The target was a GIY-YIG nuclease family protein from Kallipyga.

Target sequence: MLNEKKTYTTYILKCSDGTYYTGYARSLEDRIRLHQEGRGAKYTRSRRPVRLAASWPFSSRSTAMKLEAAIKKCSHKEKEVLVQKKPSPKQMEEDFLKNNKSCS

Starting nanobody, numbered sequentially along its chain: QVQLVESGGGLVQPGGSLRLSCAASRSVSGFFLVGWYRQAPGKERESVASHIFYDIITYADSVKGRFTISRDNAKNTVYLQMNSLKPEDTAVYYCTTLERGGDDLSWGQGTQVTVSS

Predicted complex (target, then binder):
Amino acid sequence: MLNEKKTYTTYILKCSDGTYYTGYARSLEDRIRLHQEGRGAKYTRSRRPVRLAASWPFSSRSTAMKLEAAIKKCSHKEKEVLVQKKPSPKQMEEDFLKNNKSCS
Amino acid sequence: QVQLVESGGGLVQPGGSLRLSCAASRSVSGFFLVGWYRQAPGKERESVASHIFYDIITYADSVKGRFTISRDNAKNTVYLQMNSLKPEDTAVYYCTTLERGGDDLSWGQGTQVTVSS
């Protein structure tokens, strides 16, 4: 393919203590590698190993950042529901974000 | 905190239908999740159907096309229409909610569904 679309991915990691970490990245694979190396975030550094629990790719950086912020406000149980049910990126944008239903 | 009461379970032959109801003590339209779980003897509780936010509905693969979740917000009631029932659908069915910002699922007491010839 000659044309690359920019992608911004909101993600949830499951940490070694059973808690969740939410972030966004342009290269999910690279970001996860940084987390595993202890160079991704302060929260995950002491909670390694981590694993990808859910991800949502978008073409808009703004959408990915808004979803990250909304998920960060979710309770542990709400994040667990998102990880288990894995709504599509469109469902997260159109229903979760558009209805202004933040977690908390 | 929210109270949930299931009804509509019973004994039914394979291929039959049942409609489960769950009356909630509060509005179900604002919950993070409203749904149905089931537990067969000796097995872990599993999700059957869920209504997440306003318009997101998910089903377990084993029930897709046969079960339909719905709700009546005016009556604070959630329904599970179960068609083409199979013996493997035999379980206690639980109504479940997660309030926004909540840390725990709320569960009803359950209603038994038995599919047997």

All the structures and binding effects described here were predicted by computation, and none was measured.

The first candidate carried F53I, in the binder's CDR2, and predicted binding was essentially unchanged. The phenylalanine had rested against target F96, and isoleucine did the same, while binder I52 picked up a contact with target V81. An aromatic ring was apparently not required at this position. The starting design remained the running best.

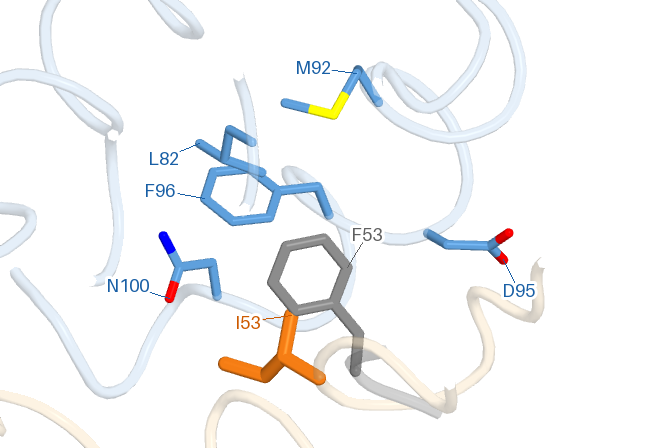
F53I near target D95 and F96, with the old side chain in gray, the new one in orange and target residues in blue. Only one of the repeated predictions is pictured each time, with dashes for its possible hydrogen bonds; the description keeps to bonds found in a majority of the models.

Next came F53Y+L98F, which was far less likely to bind, by the model. Binder F53 had contacted target F96, and L98, in CDR3, had lain against target K77 and E78. With both enlarged, the nanobody could not be placed reliably. Crowding was a possible cause, but neither swap could be blamed individually.

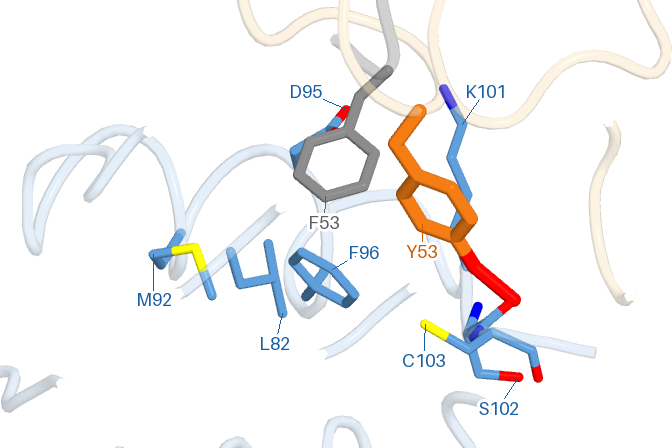
F53Y, with target L82, D95 and F96 among its neighbors.

F32Y+G101S was predicted to weaken binding greatly. In CDR1, F32 had been nestled among target E78, V81, L82, F96 and C103, while in CDR3 the backbone of G101 had hydrogen-bonded to target E78. No dependable complex emerged. A hydroxyl in a mostly greasy patch might have been costly, and so might a side chain on a flexible glycine.

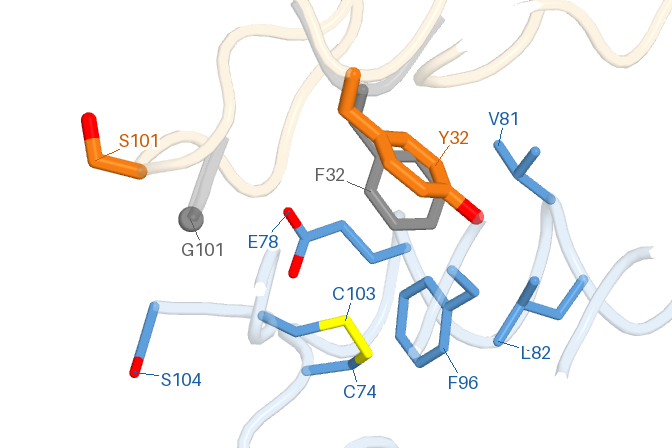
F32Y+G101S laid onto the earlier design's pose, beside target E78, V81, L82 and F96.

With D104E+L105I, further along CDR3, predicted binding stayed about level. Binder D104 had only grazed target K77, and the glutamate made no lasting contact. Isoleucine at 105 leaned on that lysine, where leucine had had no regular partner. These conservative changes brought no net benefit and were not kept.

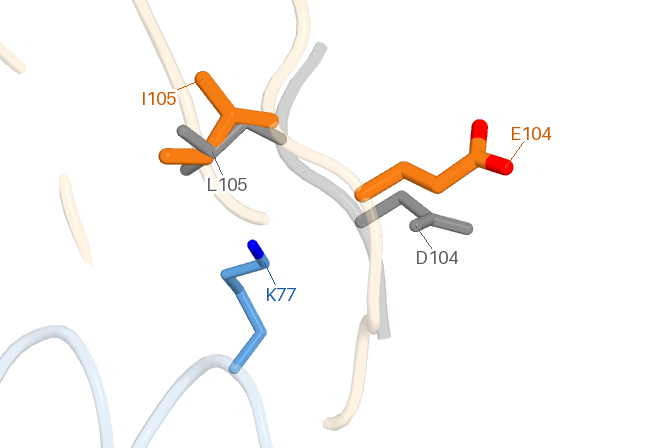
D104E+L105I beside target K77.

F53V+L98V was computed to be highly unfavorable. It shortened the binder side chain facing target F96 together with the one facing target K77 and E78, and the binding geometry became uncertain. Valine may have been too short to maintain the packing at one site or both.

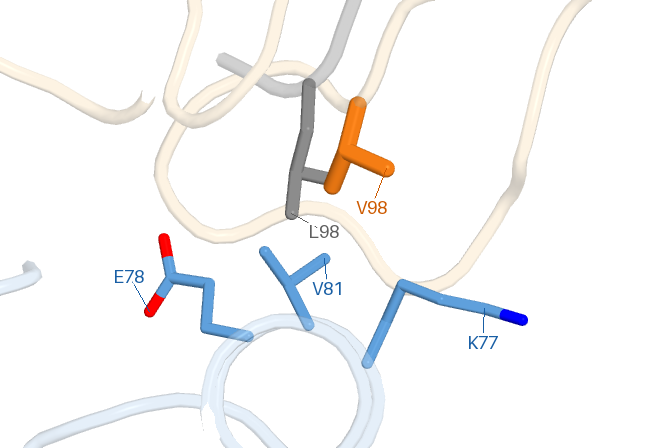
L98V with target K77, E78 and V81.

The single CDR3 swap R100D sharply reduced predicted binding. The arginine had only brushed target E78 and S102, yet with aspartate there was no trustworthy placement of the binder. One plausible reading was that the new negative charge was repelled by target E78.

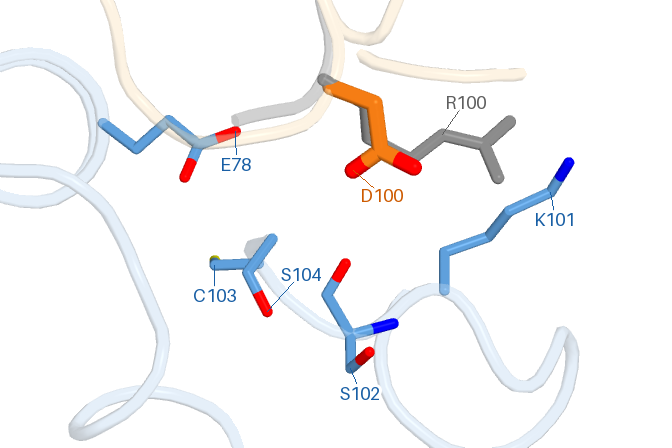
R100D superimposed on the earlier design's pose, near target E78, K101 and S102.

At the same position, R100K left predicted binding much as it was. Lysine kept the positive charge and made only glancing contact with target E78, N100 and C103. That suggested a peripheral site with no particular need for arginine's shape. The starting design was still the running best.

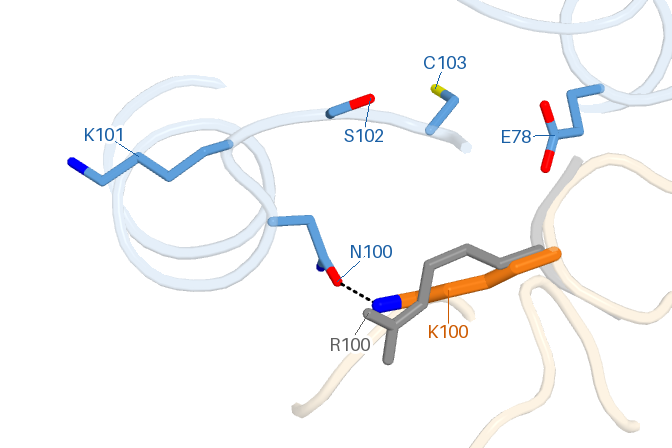
R100K alongside target E78, N100 and C103.

D55N+D103N was predicted to strengthen binding. In CDR2, D55 had made a backbone hydrogen bond to target D95 while holding its own negative charge close to that acid. Asparagine, nearly the same shape but neutral, kept the bond without the repulsion. In CDR3, D103 had only skimmed target S75 and K77, whereas N103 hydrogen-bonded to the backbone of target H76. Either change could have supplied the gain, and both were carried forward in the new running best.

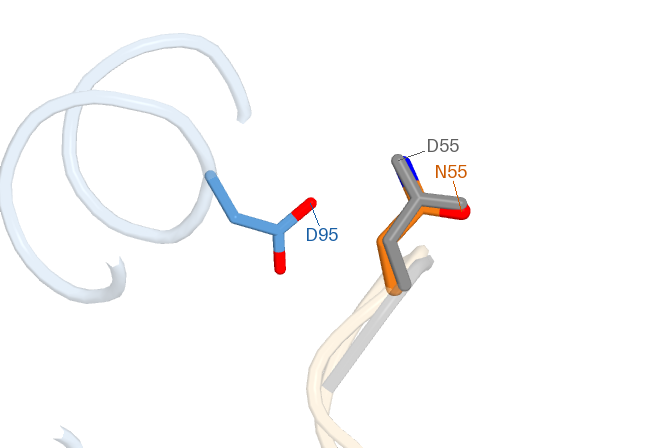
D55N next to target D95.

On that background, L98T was less likely to bind, by the model. The smaller, more polar threonine lost leucine's hold on target K77 and E78, and the nanobody shifted. Binder F32 left target L82 and F96 and met K77, while binder Y54 parted from target N99. The leucine thus seemed to help position the other loops.

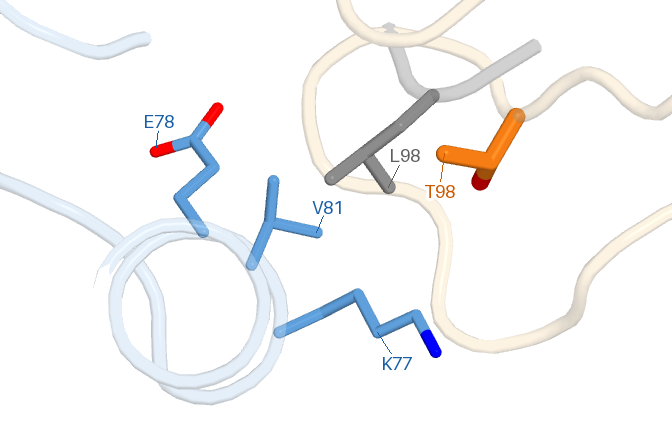
L98T facing target K77, E78 and V81.

I56S+L98I was computed to be unfavorable. In CDR2, I56 had covered target P87, Q91 and D95; serine kept the proline contact and formed hydrogen bonds to D95. Isoleucine at 98 reached target K77 but not E78, and binder F32 lost target F96. The added hydrogen bonds apparently did not make up for the pair's lost packing.

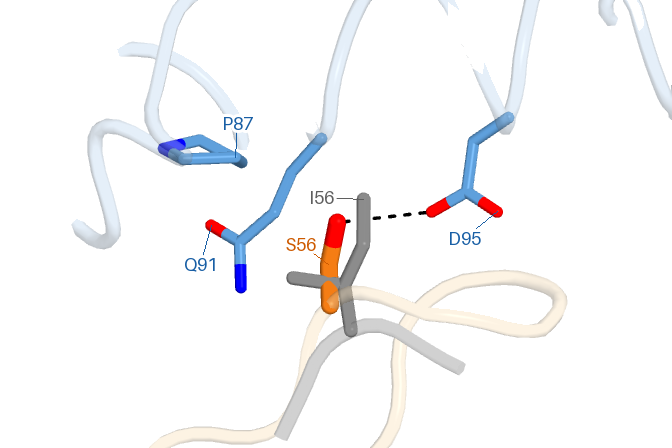
I56S among target P87, Q91 and D95.

For L33I+T58S, predicted binding was greatly reduced. In CDR1, L33 had sat against target V81, which isoleucine hardly reached. In CDR2, position 58 was only marginally in touch with target K85 before and after. Looser hydrophobic packing on V81 was the likelier cause, although the swaps were not separated. New contacts elsewhere, including those of binder F53 and N55 with target D95, did not rescue the candidate.

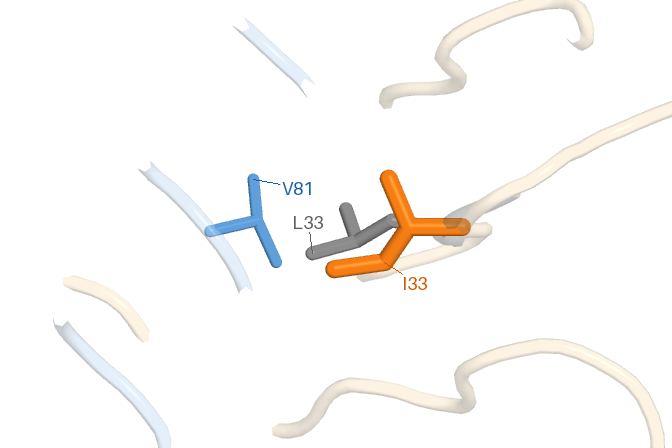
L33I opposite target V81.

R100N was computed to be roughly neutral. In the running best, the arginine lay against target S102 and hydrogen-bonded to it. Asparagine merely grazed target E78 and C103, while binder F53 gained contacts with target D95 and K101. Positive charge therefore looked dispensable here, suggesting that aspartate's earlier trouble came from being negative. The swap was not adopted.

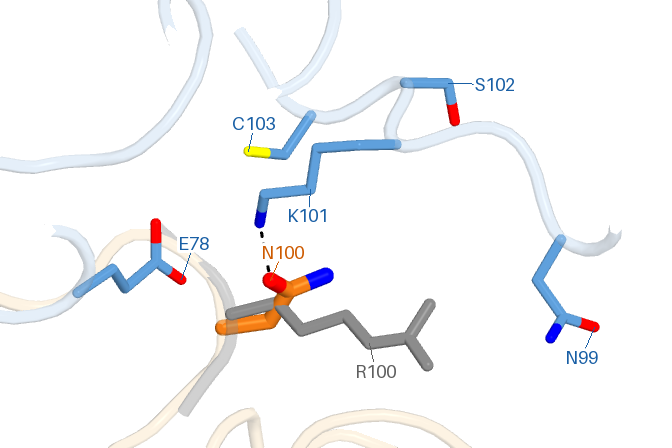
R100N near target E78, S102 and C103.

F32Y, this time alone, was predicted to weaken binding. Tyrosine retained target E78 and C103 and hydrogen-bonded to the backbone of target S102, but it gave up V81, L82 and F96. Its hydroxyl may have drawn the ring toward a polar partner and away from the hydrophobic patch that suited phenylalanine.

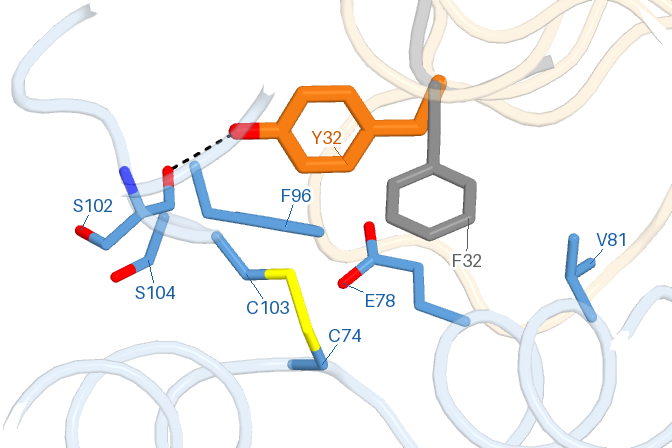
F32Y with target E78, V81, F96 and S102.

L98I by itself was far less likely to bind, by the model. Again the isoleucine touched target K77 and missed E78. Since it matches leucine in size but branches nearer the backbone, shape seemed to matter, though the contact change was small for so large an effect. The milder loss with I56S+L98I hinted that the serine had softened the damage.

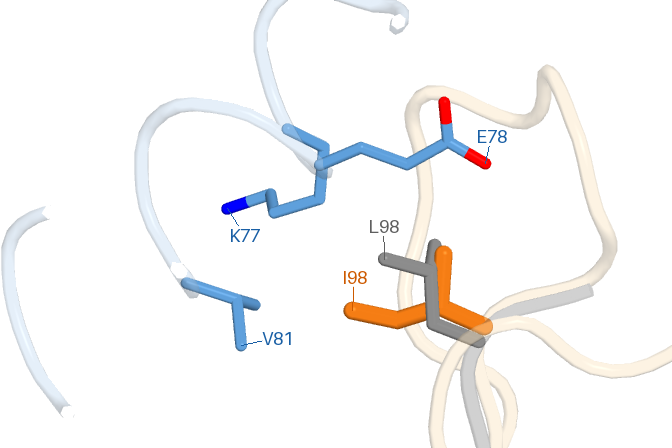
L98I beside target K77, E78 and V81.

L98R was computed to be strongly unfavorable. Arginine might have paired with target E78, but instead its positive charge ended up near target K77, and leucine's packing was gone. Binder F32 also lost target L82 and F96, and binder Y54 lost target N99. Repulsion probably compounded a poor fit.

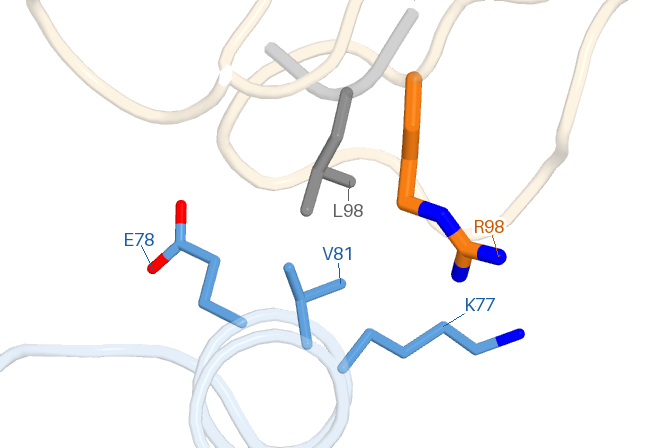
L98R in the vicinity of target K77, E78 and V81.

F53E+G102Y was predicted to weaken binding severely. In the running best, binder F53 contacted target F96 and N100, and the backbone of G102, in CDR3, hydrogen-bonded to target S75. The candidate gave no credible bound arrangement. An acid near target D95 or a bulky ring replacing glycine could each have been responsible.

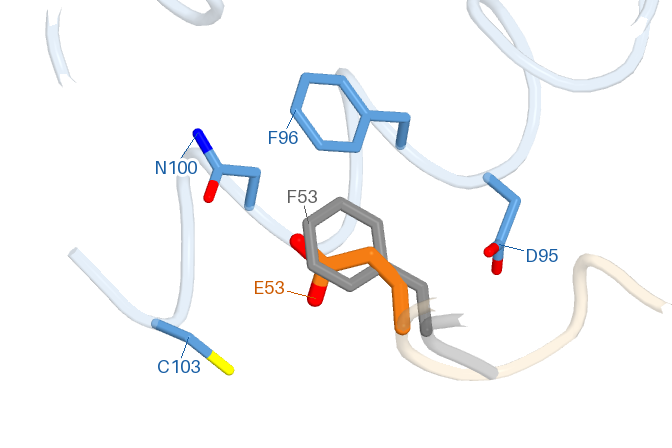
F53E near target D95, F96, N100 and C103.

F53R greatly improved predicted binding. Arginine kept the contact with target F96, lay along target D95 and formed a salt bridge with it. Elsewhere, binder framework residue Y37 gained a hydrogen bond to target K85, binder Y54 settled against target D95, and the backbone of binder I57 bonded to target Q91. Arginine's long stem probably supplied the packing that phenylalanine or isoleucine could offer, while its tip added a complementary charge. This candidate became the running best.

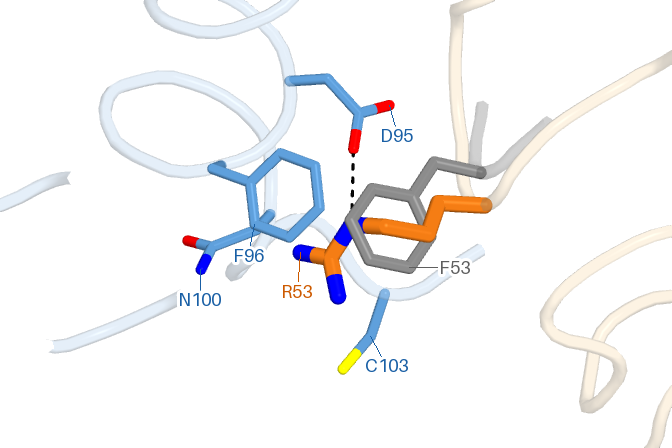
F53R near target D95, F96, N100 and C103.

With I57V, in CDR2, predicted binding was about the same. Valine preserved the hydrogen bond to target Q91, as one would expect of a bond made through the backbone, and the running best kept its isoleucine.

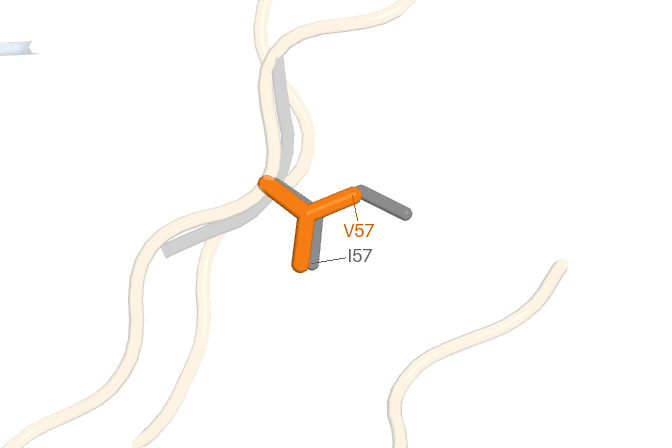
I57V, with no target residue close enough to be drawn.

The best design overall was therefore F53R+D55N+D103N, which had a confidently predicted interface and was, by the model, far more likely to bind than the starting nanobody.

Final sequence: QVQLVESGGGLVQPGGSLRLSCAASRSVSGFFLVGWYRQAPGKERESVASHIRYNIITYADSVKGRFTISRDNAKNTVYLQMNSLKPEDTAVYYCTTLERGGNDLSWGQGTQVTVSS

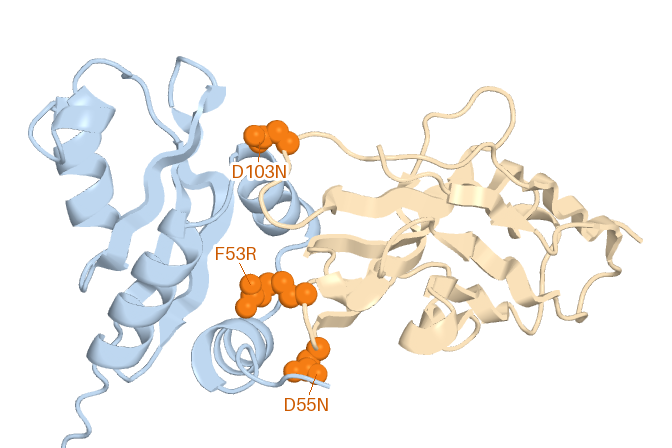
The whole final complex, with the target in pale blue, the binder in pale orange and the side chains of F53R+D55N+D103N as orange spheres.

Taken together, the predictions favored a closely fitted hydrophobic center: binder F32 against target V81, L82 and F96, binder L33 on target V81, and binder L98 across target K77 and E78. Around target D95, they favored arginine at binder position 53, offering both packing and a salt bridge. Neutral asparagines at 55 and 103, tested only together, were preferred to aspartates. In support, binder I52 lay on target V81 and K85, and binder I56 on target P87, Q91, D95 and F96. Binder Y37, S47 and S50 hydrogen-bonded to target K85, and the backbones of binder G101 and G102 to target E78 and S75.

Binder positions 57, 104 and 105 tolerated conservative swaps, and position 100 accepted lysine or asparagine. The predictions argued against aspartate at 100, tyrosine at 32 and every replacement tried for L98. On the weaker evidence of paired swaps, they also discouraged altering L33 or those CDR3 glycines, and placing acidic side chains near target D95.